Student: A phenylalanine on the target's sheet lies beneath both helices of this 65-residue minibinder. The target is a nuclear transport factor 2 family protein from Pseudonocardia.

Target: MTDIQAFADRYVAIWNEADPATRRAAVDELWAPDATEYTDTREHRGHAALRERVRSSHDELVADKGYRFHRDGPAHGHHGTVAFRAVMRPAAGGDVEWSALIVARLDDEGRIREDHQFALAP

Starting binder: SDEEDEEFLRQLRRRRPSIRVLMEVLRDMISDPDNPEIDEEFYQALVRAAKQMQRYERMERRAQQ

Tutor: That is target Phe118, which joins Leu101 and Val103 in a hydrophobic patch bordered by charged residues. All structures and outcomes here are model predictions, so experiments might show something different.

Student: Is mutating binder glutamate 24 to tyrosine and phenylalanine 42 to histidine predicted to be an improvement?

Tutor: No, a step backward, with no reliable placement on the target. Originally, Glu24 pairs with target Arg105, and Phe42 rests against target His76, Ala83 and Leu101. Losing either the charge or the hydrophobic ring could be responsible.

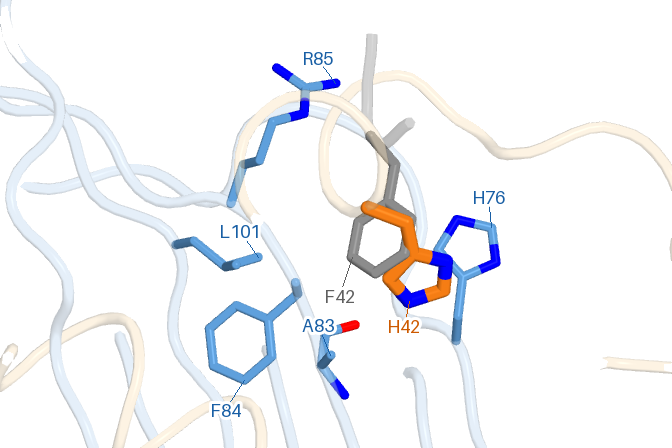
Phenylalanine 42 to histidine, overlaid on the earlier pose, with the old side chain gray, the new orange, and target residues including His76, Ala83 and Leu101 blue. Only one of the repeated predictions is pictured each time, with dashes for its possible hydrogen bonds; some don't hold up in repeat predictions, and the text doesn't count them.

Student: Is glutamate 24 to arginine with leucine 46 to glutamate a downgrade?

Tutor: Yes, a predicted downgrade, again without a dependable pose. Arg24 may repel target Arg105, while Glu46 puts a charge where leucine meets target Leu101. Either could disrupt the interface.

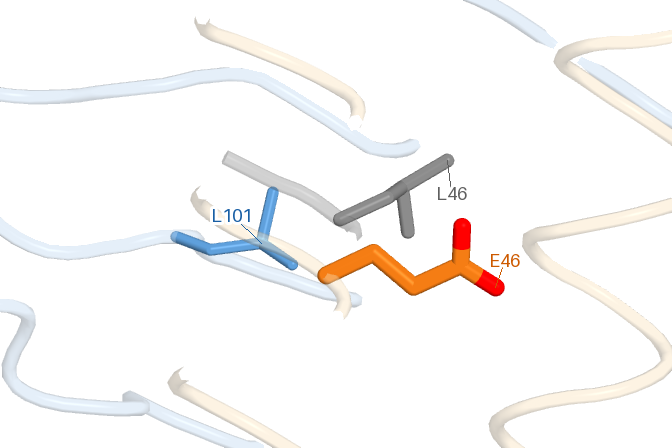
Leucine 46 to glutamate, beside target Leu101.

Student: How does arginine 15 to histidine alter recognition of the target?

Tutor: Predicted recognition is essentially unchanged. Histidine still touches target Asp40 but gives up the salt bridge, suggesting that this pairing is dispensable here.

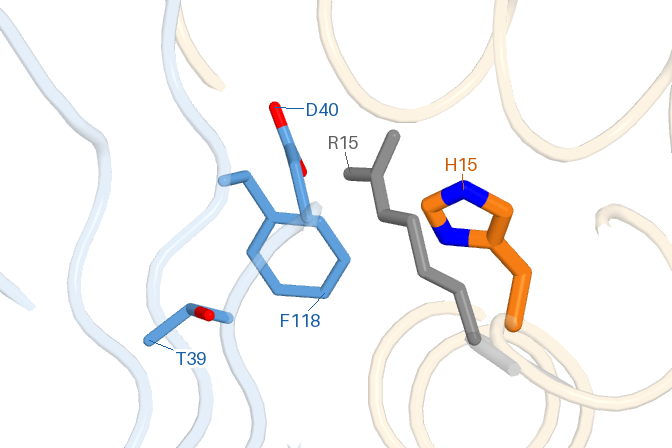
Arginine 15 to histidine, near target Thr39, Asp40 and Phe118.

Student: Does proline 17 to arginine, in the first helix, help, hurt or make no difference?

Tutor: It is computed to be neutral. Arginine keeps proline's contact with target Tyr38, adds a hydrogen bond to it and pairs with target Glu114. These additions bring no clear benefit, so the starting binder stays.

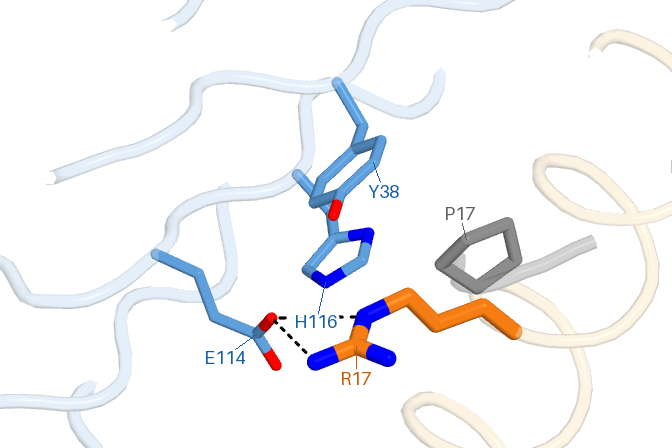
Proline 17 to arginine, near target Tyr38, Glu114 and His116.

Student: Would valine 25 to phenylalanine with alanine 45 to leucine, one in each helix, be an improvement?

Tutor: Yes, a predicted improvement, and both carry forward. Position 25 trades target Val103 for Thr81 and Ala83, while Leu45 keeps target Arg85 and reaches Leu120. Larger hydrophobic side chains plausibly cover the sheet better, outweighing losses such as binder Glu24's salt bridge, though neither mutation is tested alone.

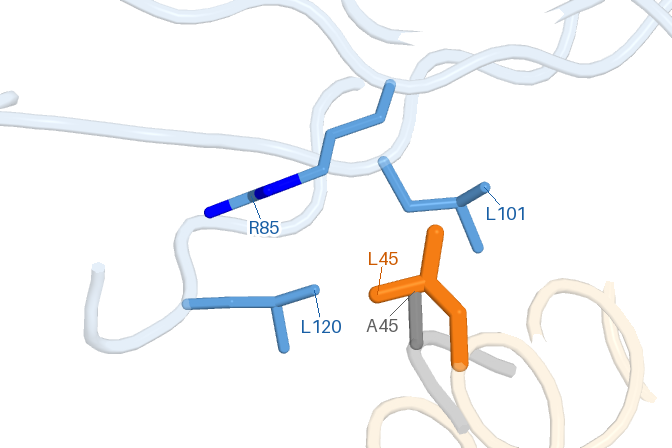
Alanine 45 to leucine, near target Arg85, Leu101 and Leu120.

Student: Should serine 18 to alanine with leucine 26 to isoleucine count as a downgrade from the best design so far?

Tutor: Yes, a modelled downgrade. Ala18 still touches target Phe118 but loses serine's hydrogen bond and packing with target His116. Position 26 makes no lasting target contact either way, though branched isoleucine might unsettle the helix.

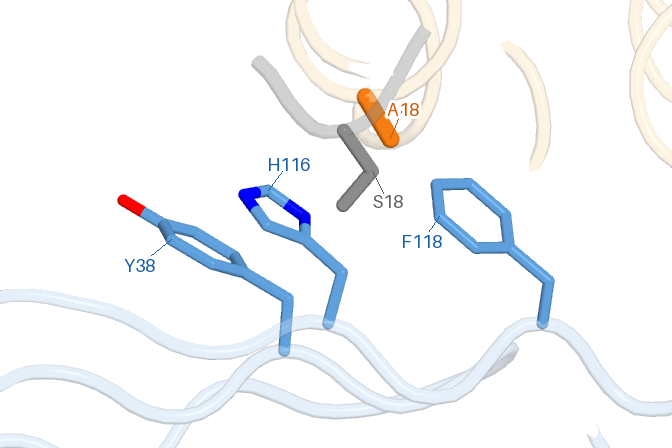
Serine 18 to alanine, near target Tyr38, His116 and Phe118.

Student: What happens to recognition with aspartate 2 to glutamate, proline 17 to arginine and alanine 49 to valine?

Tutor: Predicted recognition improves, and all three are kept. Val49 settles against target Leu101, Phe118 and Leu120, which alanine only grazes. Arg17 adds bonds to target Tyr38 and Glu114, while position 2 stays off the interface. Filling the hydrophobic patch may matter, but the credit cannot be divided.

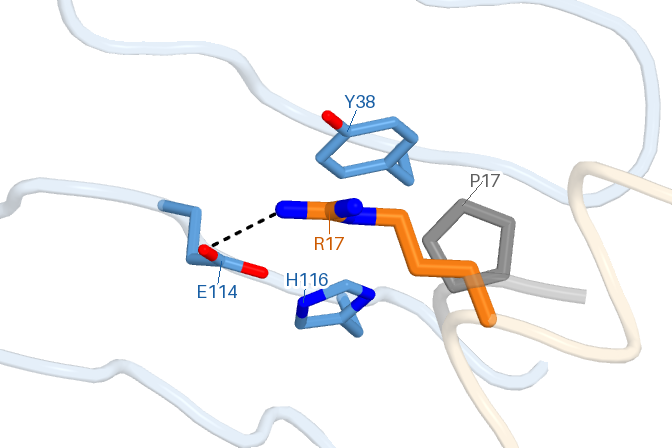
Proline 17 to arginine, beside target Tyr38, Glu114 and His116.

Student: How would you rate valine 21 to leucine?

Tutor: It hurts in the prediction. Leucine retains target Arg105 and His116 and adds Val103, but binder Gln11 and Asn35 lose hydrogen bonds to the target. The extra bulk may shift the helix in this design.

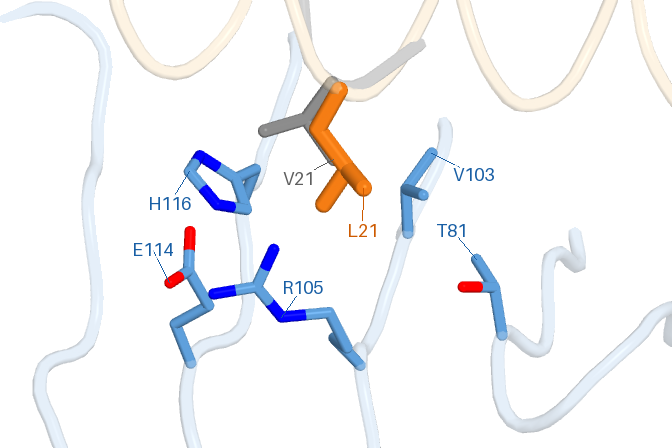
Valine 21 to leucine, near target Val103, Arg105 and His116.

Student: Is glutamate 7 to serine with phenylalanine 42 to tryptophan expected to be an improvement?

Tutor: No, a step backward. Trp42 keeps target Ala83 and Leu101 but loses His76, and position 7 no longer brushes target Thr41. The larger ring may fit poorly, although the serine could also contribute.

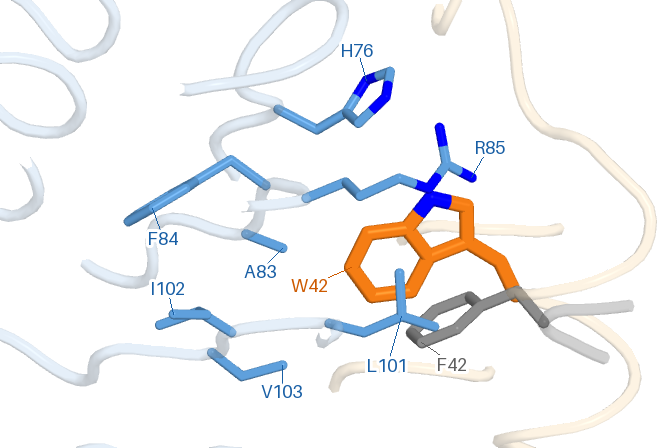
Phenylalanine 42 to tryptophan, with the old binder overlaid on the new pose, near target His76, Ala83 and Leu101.

Student: Is valine 21 to proline a downgrade?

Tutor: Yes, a large predicted downgrade, and the binder has no reliable placement. Valine lies against target Arg105 and His116 from within the first helix. Proline cannot donate a backbone hydrogen bond, so it probably distorts that stretch.

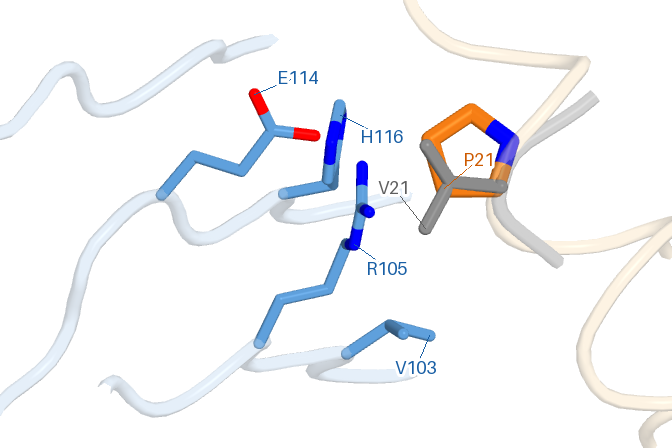
Valine 21 to proline, near target Val103, Arg105 and His116.

Student: How does aspartate 28 to isoleucine with methionine 53 to leucine change recognition?

Tutor: Computed recognition worsens. Ile28 leans on target His78, which aspartate only skims, and Leu53 preserves contact with target Phe118. However, binder Gln11, Arg14 and Phe25 lose contacts, so the local gain may come at a cost along the first helix.

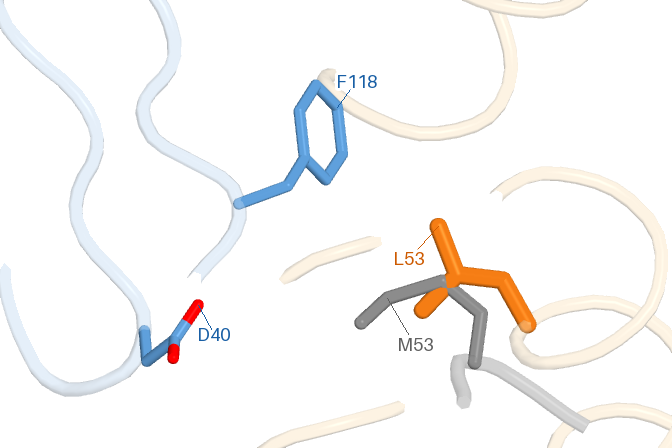
Methionine 53 to leucine, near target Asp40 and Phe118.

Student: Is alanine 50 to leucine helpful, harmful or neutral?

Tutor: It helps greatly in the prediction, and is carried forward. Neither side chain at this second-helix position stays in touch with the target, so direct contacts do not explain the gain. Elsewhere, binder Arg14 forms a salt bridge with target Glu43, and binder Asp39 meets target His76. Leucine may steady the binder's own fold.

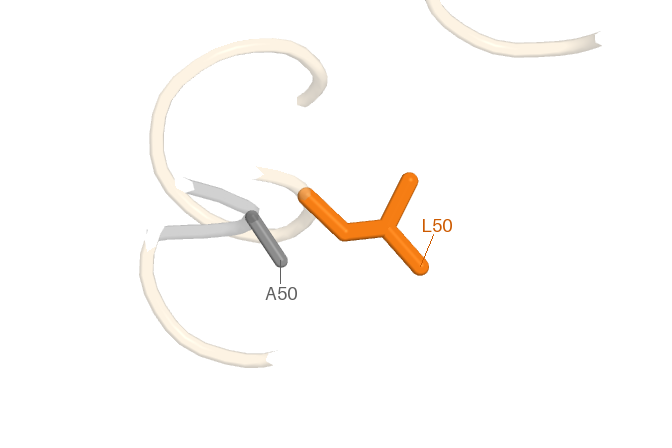
Alanine 50 to leucine, with no target residue near enough to show.

Student: Is arginine 17 to glutamine an improvement on the best design so far?

Tutor: No, a large predicted step backward. Glutamine still touches target Tyr38 but loses the hydrogen bond to it, the contact with His116 and the salt bridge with Glu114. Binder Arg14 also parts from target Glu43, and binder Phe42 from target Leu101. Although neutral in the starting binder, arginine now seems to anchor this region, despite the positive target Arg105 nearby.

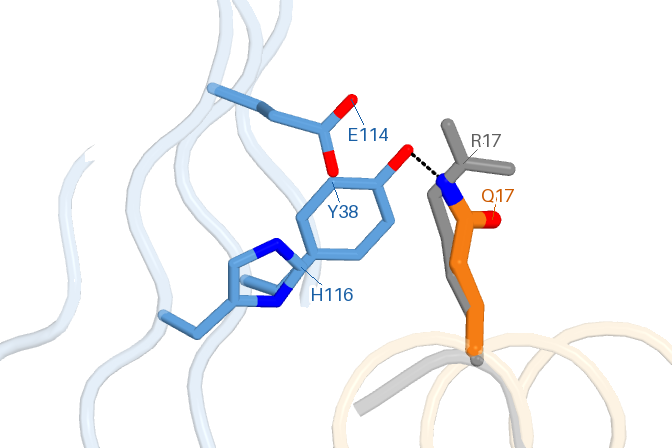
Arginine 17 to glutamine, near target Tyr38, Glu114 and His116.

Student: Would serine 18 to alanine with methionine 53 to glutamine be a downgrade?

Tutor: No, a modelled upgrade, and both are kept. Gln53 holds on to target Phe118 and adds a hydrogen bond to Asp40. Ala18 again gives up target His116, while binder Val21 gains target Val103. Since the same alanine appears in an earlier, poorer design, its partner mutation or the changed surroundings probably make the difference.

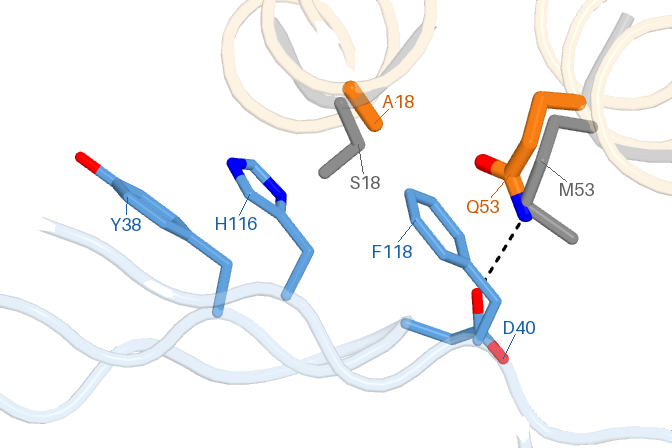
Serine 18 to alanine and methionine 53 to glutamine, near target Asp40, His116 and Phe118.

Student: What does valine 21 to leucine with serine 31 to asparagine do to recognition?

Tutor: Predicted recognition is about the same, so neither is kept. Leucine meets target Val103 and His116 just as valine does, and position 31 stays off the interface. Gains elsewhere, including binder Glu24's salt bridge with target Arg105, bring no clear advantage.

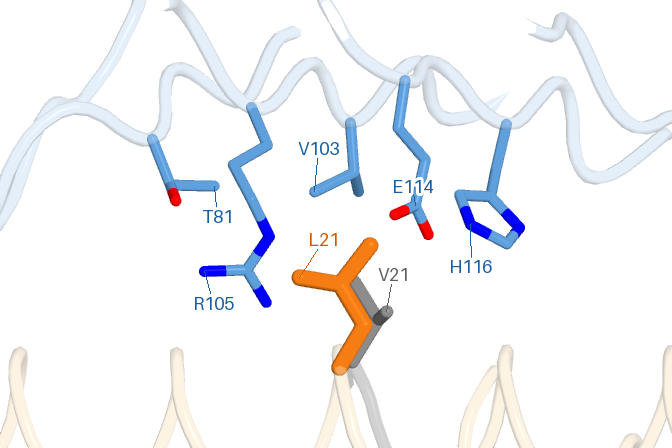
Valine 21 to leucine, beside target Val103, Arg105 and His116.

Student: How would you rate arginine 14 to tyrosine, arginine 15 to lysine and arginine 17 to tyrosine together?

Tutor: They hurt badly in the prediction. The three arginines form salt bridges with target Glu43, Asp40 and Glu114 respectively, and all of those disappear. Both tyrosines still lie against the target, and Lys15 and Tyr17 make hydrogen bonds, but these apparently cannot replace charge pairing along this acidic edge.

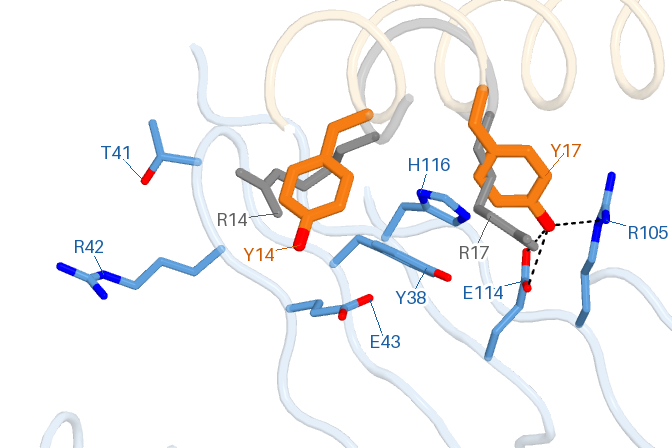
Arginines 14 and 17 to tyrosine, near target Tyr38, Thr41, Glu43 and Glu114.

Student: Is methionine 23 to arginine with tyrosine 56 to arginine predicted to be an improvement?

Tutor: No, roughly equal, and neither carries forward. Position 23 remains off the interface. Arg56 gains a salt bridge with target Asp40, but binder Gln53 loses its hydrogen bond to that same residue, so the changes may cancel.

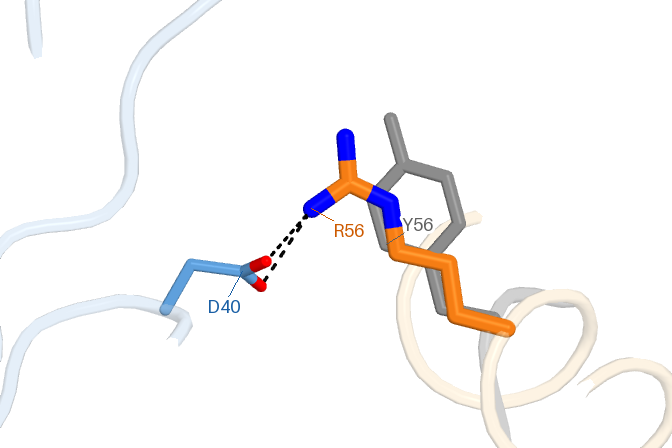
Tyrosine 56 to arginine, beside target Asp40.

Student: Should alanine 18 to glutamate with aspartate 28 to alanine count as a downgrade?

Tutor: Yes, a computed downgrade. Glu18 adds a hydrogen bond to target His116, while Ala28 keeps target His78 but loses His79. Binder Gln11 and Arg14 also give up backbone bonds to target Asp40 and Thr41, though Arg14 finds another at Arg42. A larger, negative side chain at 18 might disturb the acidic edge, but either mutation could be responsible.

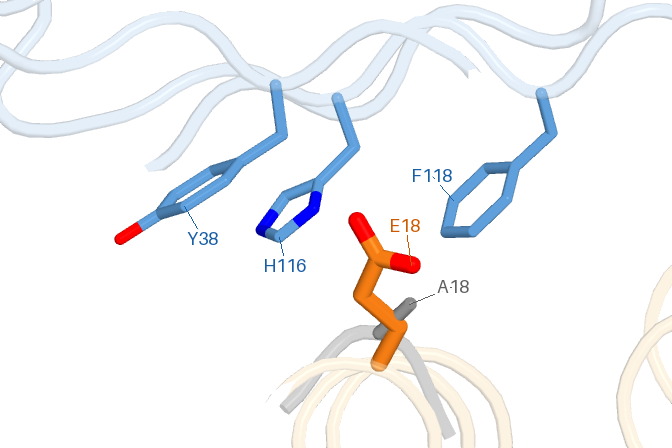
Alanine 18 to glutamate, near target Tyr38, His116 and Phe118.

Student: Which design comes out best overall?

Tutor: The one combining aspartate 2 to glutamate, proline 17 to arginine, serine 18 to alanine, valine 25 to phenylalanine, alanine 45 to leucine, alanine 49 to valine, alanine 50 to leucine and methionine 53 to glutamine. It is predicted to be far better than the start, with a confidently modelled interface.

Final binder: SEEEDEEFLRQLRRRRRAIRVLMEFLRDMISDPDNPEIDEEFYQLLVRVLKQQQRYERMERRAQQ

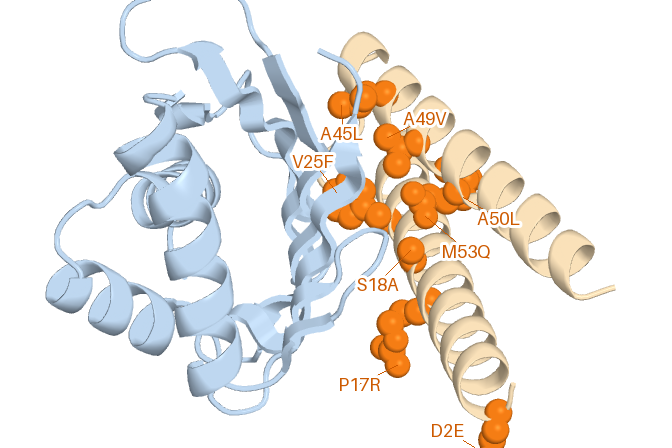
The final complex, with the target pale blue, the binder pale orange and side chains that differ from the start as orange spheres.

Student: So what does this target want from a binder?

Tutor: The predictions favor hydrophobic cover for the target's sheet: binder Phe25 and Phe42 around target His76 and Ala83, compact Val21 on target Val103, and binder Leu22, Leu45, Leu46 and Val49 across target Arg85, Leu101, Phe118 and Leu120. Leucine at 50 helps without touching the target.

At the acidic edge, they favor arginines at binder positions 14 and 17, facing target Glu43 and Glu114, with the evidence clearest for 17. Glutamine at 53 suits the spot between target Asp40 and Phe118.

They argue against proline at 21 and against removing Arg17. Less certainly, because these mutations come in pairs, they disfavor histidine or tryptophan at 42 and a negative charge at 18 or 46.